Student: A tyrosine on a loop marks this site on ribosome maturation factor RimM from Bacteroidales, beside a strand bearing proline and phenylalanine. What suits such a surface?

The target sequence: MITREDCFKVGEVAKTHNLQGEVVITTDSDLLEKYADEPVFLLLDGAPVPFFIADEGLTVRNHTSYIVKFDYVDTLAQAGRLVGCEVLFEKELLEGQEPEESGYDIFELIGFEVKDQVSEETGEVADVADYSGNVVLTVSIMNKEILLPFSENYICKIDFEHSRLLVQIPRELVELN

The starting minibinder: PTELERVTSAMADSINAGERDAFDLRIKYAQGFYSALPGMPPKKAYDKAHKVIDEAVERGLDTAEEIAKLFEEIKNQ

Computed backbone of the complex, before any changes:
């Protein structure tokens, strides 16, 4: 069961748009375009309720809003039931490595405990650098500072609840540092 | 009880209390059926969850057993 705590807010249903069930969603991000094929949750009576944007159902209205057609929302009355709802995505969508798209700041990883699956050693994220979208972690582990690219090849899991990274560091990266 | 048993019983109770509008039932119960299809692609699970609710209303089903049987039929389509 998905709860409000599993989600993050990206916008709000501001009003109905037409007789065919479209709504206007206000948002300050482009996440609706990025995740147009993912479930969109609307907070109804304190519970996230999943909806999907229909094929070609997303139209940019202006810098702060979209016209959205949800599957199975087909009348003005139905769309009116959604006005005022928070628009949410699952936090699991943010398991990527792009801080501006994920709703977390990549620099928050500084200080995280690091567990390397290969060596079984424990360390710490000493620094984070963003070289034009190429994010690199400085990991202090095994009495070394290792430059670890922030990618799925090396980052196995991020545990924000316990401030931990699970990684796999190739021996050649350890030996170069 | 399983998530399917919970959602079918809750939906049957709502129907017997007089709620027959498919949209209102979808708001309340679609997530429950969706969650009962965990190995299925999200959009497919969502479409099947809606189909269960719409068909249950259309057929006039009003017991948890009838709705659960319909769920299994639609799950396997």

Tutor: That is the target's Tyr72, which the binder's third helix meets, while its second helix lies against target Leu44 and Arg81. All structures and outcomes here are computed, and none is measured. Each design builds on the best so far, the parent sequence.

Student: Would Gln31 to Tyr with Tyr46 to Arg count as affinity-maturing?

Tutor: No, predicted affinity erodes. In the parent, Gln31 touches target Pro50, while Tyr46 hydrogen-bonds to that proline's backbone and rests against target Pro50, Phe51, Phe52 and Tyr72. The new design cannot be placed reliably. Arginine may suit that hydrophobic patch poorly, but neither replacement is tested alone.

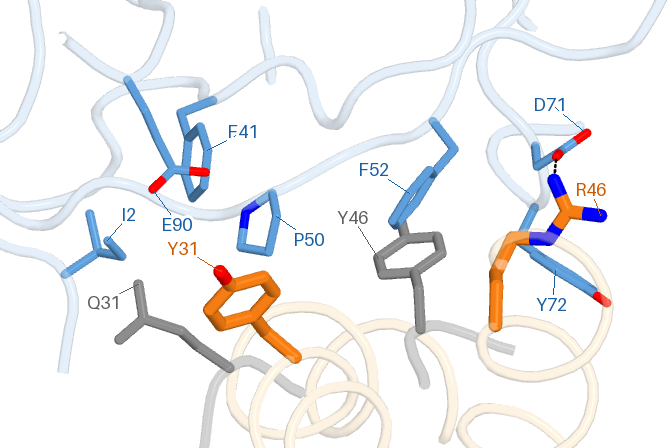
Tyr46 to Arg and Gln31 to Tyr, with old side chains gray, new ones orange, and target residues including Pro50, Phe52 and Tyr72 blue. Here and below, any dashes link polar atoms that lie close in one sampled model; the text follows the consensus of the predictions, so the two can differ.

Student: Would you expect Asp47 to Lys to loosen the binder's hold?

Tutor: No, the modelled hold is about the same. Asp47, on the third helix, hydrogen-bonds to target Tyr72 but sits near the negative target Asp71. Lysine removes both the repulsion and the bond, leaning on Tyr72 instead, so the effects may cancel.

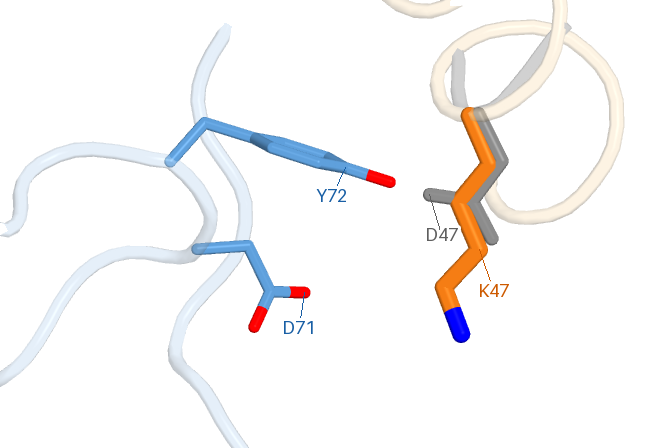
Asp47 to Lys beside target Asp71 and Tyr72.

Student: After His50 to Trp, does binding go down?

Tutor: No, predicted binding stays level. Histidine touches target Tyr72, and the larger ring also reaches target Phe51, with no evident benefit.

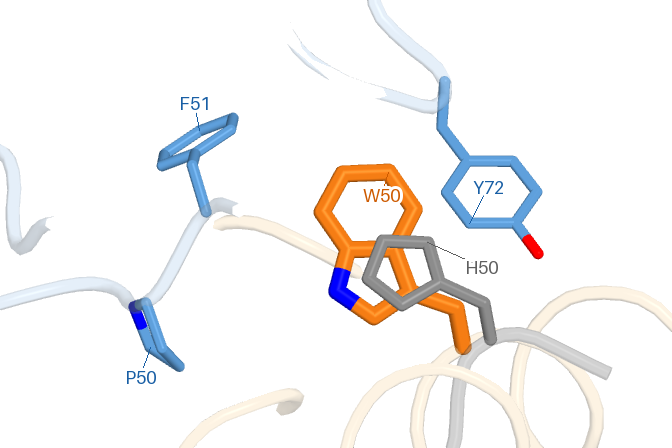
His50 to Trp with target Pro50, Phe51 and Tyr72.

Student: Does Asp47 to Lys with Thr63 to Ser mature affinity?

Tutor: No, computed affinity stays flat. Lysine again trades the hydrogen bond for packing against target Tyr72. Binder position 63 lies in a loop, where neither residue keeps contact with the target.

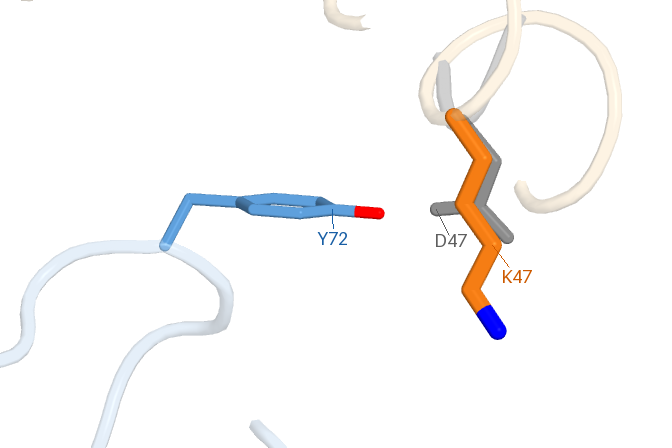
Asp47 to Lys next to target Tyr72.

Student: Would Ala30 to Leu loosen the hold?

Tutor: No, it is predicted to tighten it, and this becomes the parent sequence. Alanine, on the second helix, makes no lasting contact, whereas leucine reaches target Pro50, probably filling a hydrophobic gap. Binder Gln31 also gains contact with target Ile2, and binder Tyr46 a hydrogen bond to the backbone of target Asp71.

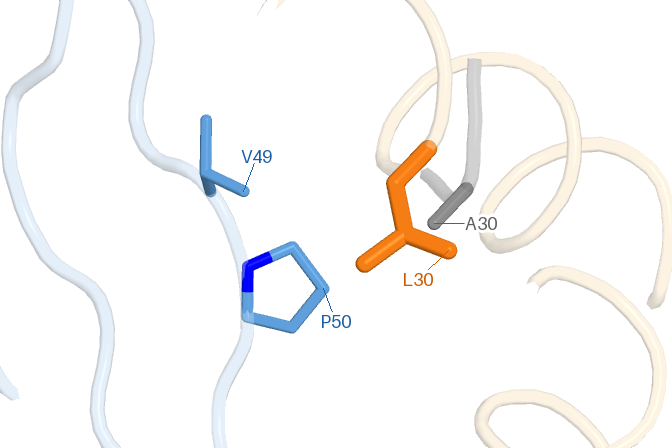
Ala30 to Leu with target Val49 and Pro50.

Student: Does binding drop after Asp24 to Glu and Ile27 to Lys?

Tutor: Yes, predicted binding drops. Glu24 keeps the salt bridge to target Arg81 but comes near the like-charged target Asp45. Lys27 touches target Leu44, as isoleucine does, and pairs with Asp45. That new salt bridge may not repay the repulsion or the cost of a charge beside leucine, though the two replacements cannot be judged separately.

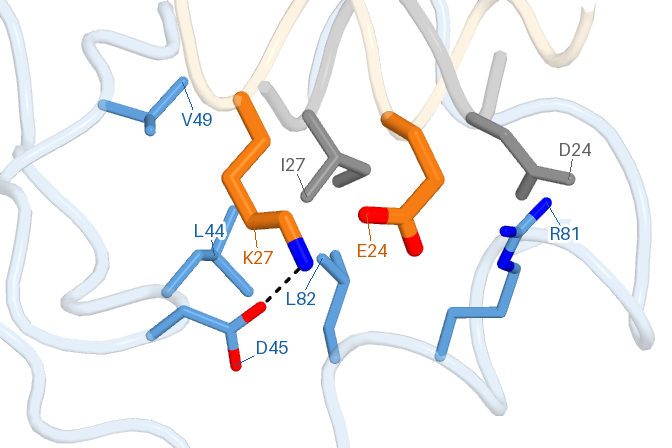
Ile27 to Lys and Asp24 to Glu near target Leu44, Asp45 and Arg81.

Student: Would Tyr46 to Phe be considered affinity-maturing?

Tutor: Yes, predicted affinity improves, and Phe46 joins Leu30 in the parent sequence. The ring stays against target Pro50, Phe51, Phe52 and Tyr72, and packing replaces the hydrogen bond to target Asp71. The patch seems to prefer the ring without its hydroxyl, which can be costly to strip of water.

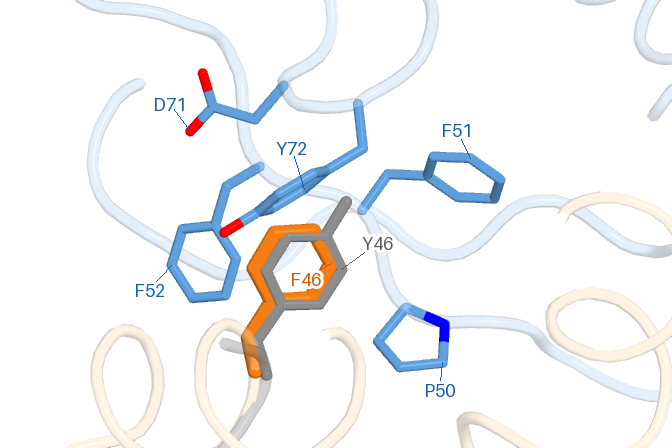
Tyr46 to Phe among target Pro50, Phe51, Phe52, Asp71 and Tyr72.

Student: Would you expect Tyr34 to Val with Asp47 to Leu to weaken the grip?

Tutor: Yes, the modelled grip weakens greatly. Tyr34, on the second helix, covers target Ile2 and Pro50, which valine fails to reach. Leu47 touches target Tyr72 but cannot hydrogen-bond to it. Since lysine is tolerated at 47, I suspect the lost ring, although this pair cannot establish that.

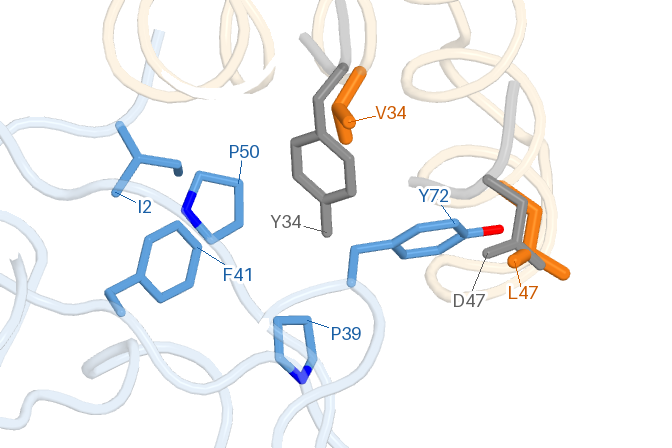
Tyr34 to Val and Asp47 to Leu with target Ile2, Pro50 and Tyr72.

Student: After Phe23 to Ile and Pro42 to Ile, does binding fall?

Tutor: Yes, computed binding falls sharply. Phe23 lies against target Gln78 and Arg81, while isoleucine exchanges Gln78 for target Leu44. Pro42, on the third helix, rests on target Pro39, which its replacement only grazes. The binder shifts, and its Tyr34 and Phe46 lose some contacts. Either replacement could be responsible.

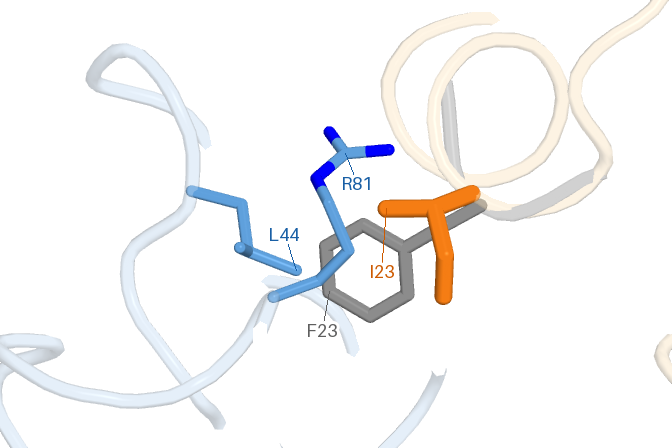
Phe23 to Ile near target Leu44 and Arg81, with the old binder overlaid on the new pose.

Student: Is Phe46 to Pro an affinity-maturing change?

Tutor: No, predicted affinity erodes severely. Of the ring's target partners, proline keeps only Phe52, and binder Lys43 loses its salt bridge to target Asp71. Proline also lacks a backbone amide hydrogen and may distort the helix.

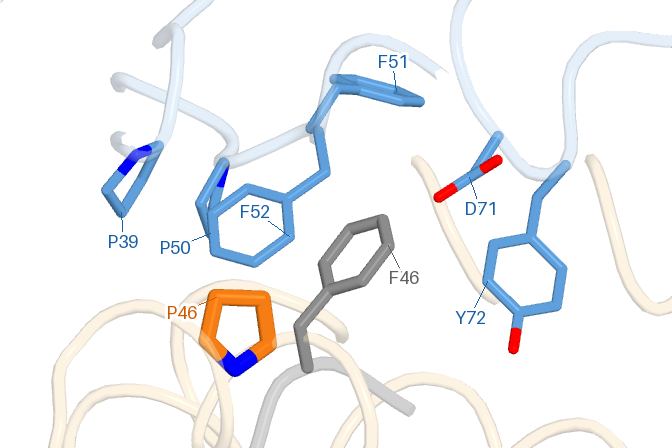
Phe46 to Pro with target Pro50, Phe51, Phe52, Asp71 and Tyr72.

Student: Would Phe23 to Val loosen the hold?

Tutor: Yes, it is expected to loosen. Valine, on the second helix, still touches target Gln78 but loses target Arg81. A short, branched side chain probably cannot replace a broad ring lying along arginine.

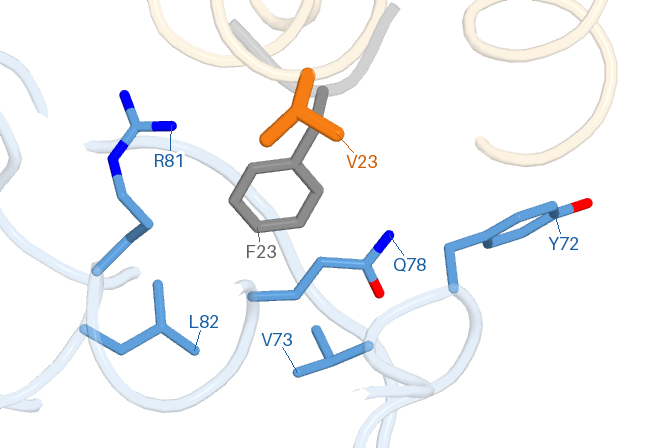
Phe23 to Val near target Val73, Gln78 and Arg81.

Student: Does binding go down after Gln31 to Asp?

Tutor: No, it stays level in the prediction. Glutamine hydrogen-bonds to the backbones of target Ile2 and Pro48, whereas aspartate merely brushes target Ala47, Pro48 and Pro50. Those bonds apparently add little.

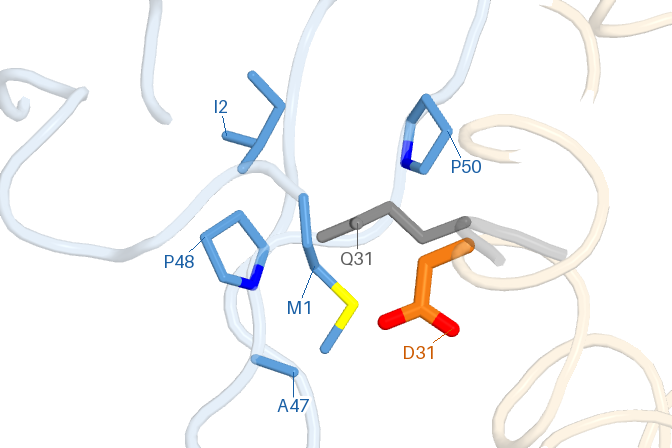
Gln31 to Asp with target Ile2, Ala47, Pro48 and Pro50.

Student: Would Lys43 to Glu mature affinity?

Tutor: No, computed affinity suffers a large loss. Lysine, on the third helix, lies against target Phe52 and forms a salt bridge with target Asp71. Glutamate keeps neither contact, and the binder moves, plausibly because attraction becomes repulsion.

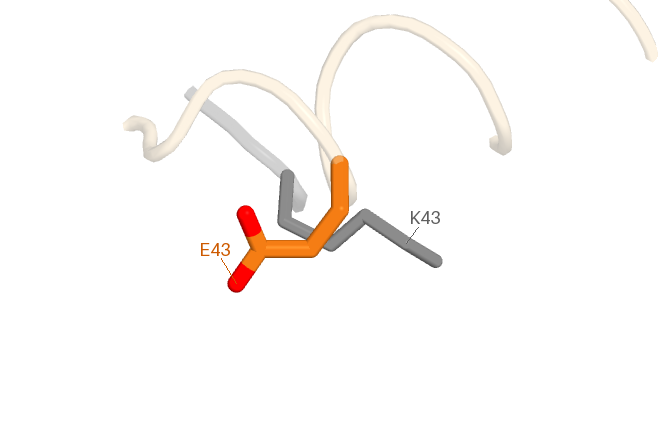
Lys43 to Glu, with the old binder overlaid on the new pose and no target residue near enough to draw.

Student: Should Gln31 to Val loosen the hold?

Tutor: No, the predicted hold is essentially unchanged. Valine gives up glutamine's hydrogen bonds and sits against target Met1 and Pro50, again suggesting a tolerant position.

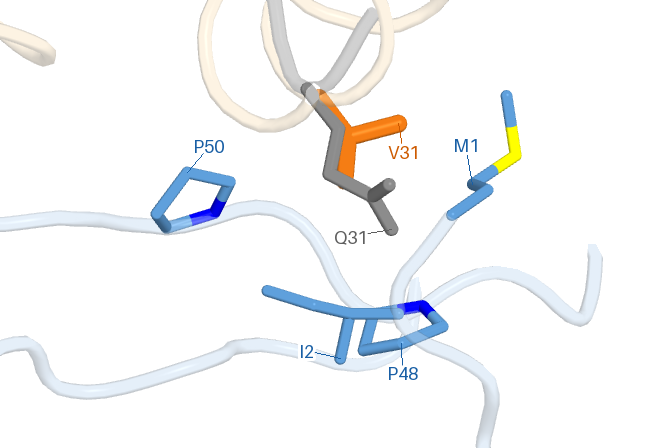
Gln31 to Val with target Met1, Ile2, Pro48 and Pro50.

Student: After Gln31 to Ala and His50 to Val, does binding go down?

Tutor: No, predicted binding goes up instead, and both are kept. Ala31 loses the hydrogen bonds and touches target Met1, while Val50 meets target Tyr72 as histidine does. Binder Phe23, Ile27 and Leu30 gain contacts with target Val73, Arg81 and Val49, respectively. Smaller side chains may let the helices settle better, but neither replacement can take sole credit.

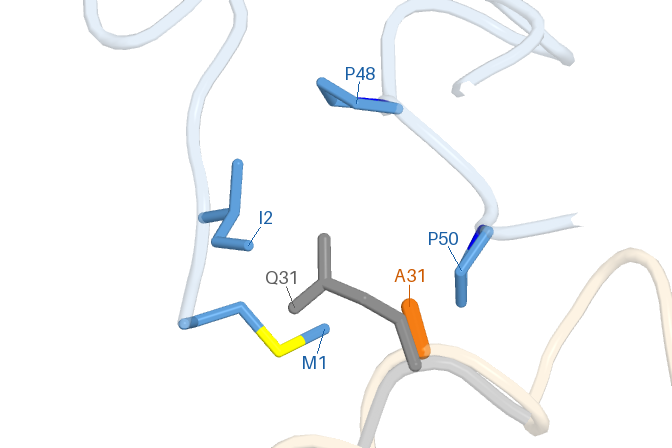
Gln31 to Ala with target Met1, Ile2, Pro48 and Pro50.

Student: Which design ranks best overall?

Tutor: That one, carrying Ala30 to Leu, Gln31 to Ala, Tyr46 to Phe and His50 to Val. It ranks far above the start, with a confidently predicted interface.

Its sequence: PTELERVTSAMADSINAGERDAFDLRIKYLAGFYSALPGMPPKKAFDKAVKVIDEAVERGLDTAEEIAKLFEEIKNQ

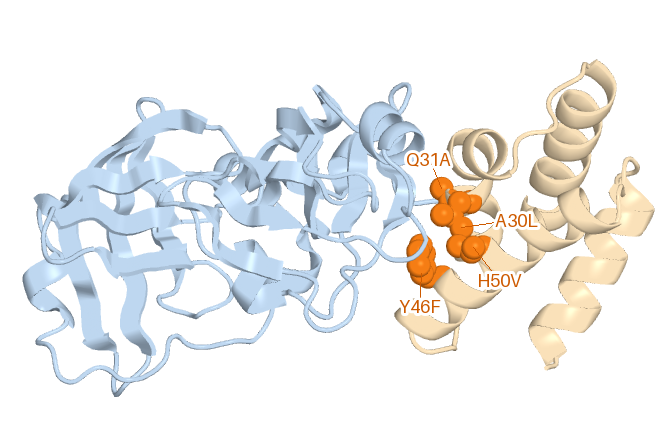
The whole final complex, with the target pale blue, the binder pale orange, and side chains that differ from the start as orange spheres.

Student: So what does this target want from a binder?

Tutor: On the third helix, the predictions favor phenylalanine at 46 against target Pro50, Phe51, Phe52 and Tyr72, and a positive lysine at 43 facing target Asp71. On the second, they favor an aromatic ring at 23 along target Arg81 and a hydrophobic leucine at 30 by target Val49 and Pro50.

Paired replacements give less certain support for keeping binder Asp24, Ile27, Tyr34 and Pro42, and for small nonpolar residues at 31 and 50 together. Positions 31, 47 and 50 tolerate the single replacements tried. The predictions argue against proline at 46, a negative charge at 43 and small branched residues at 23, and more tentatively against charges at 27 or 46.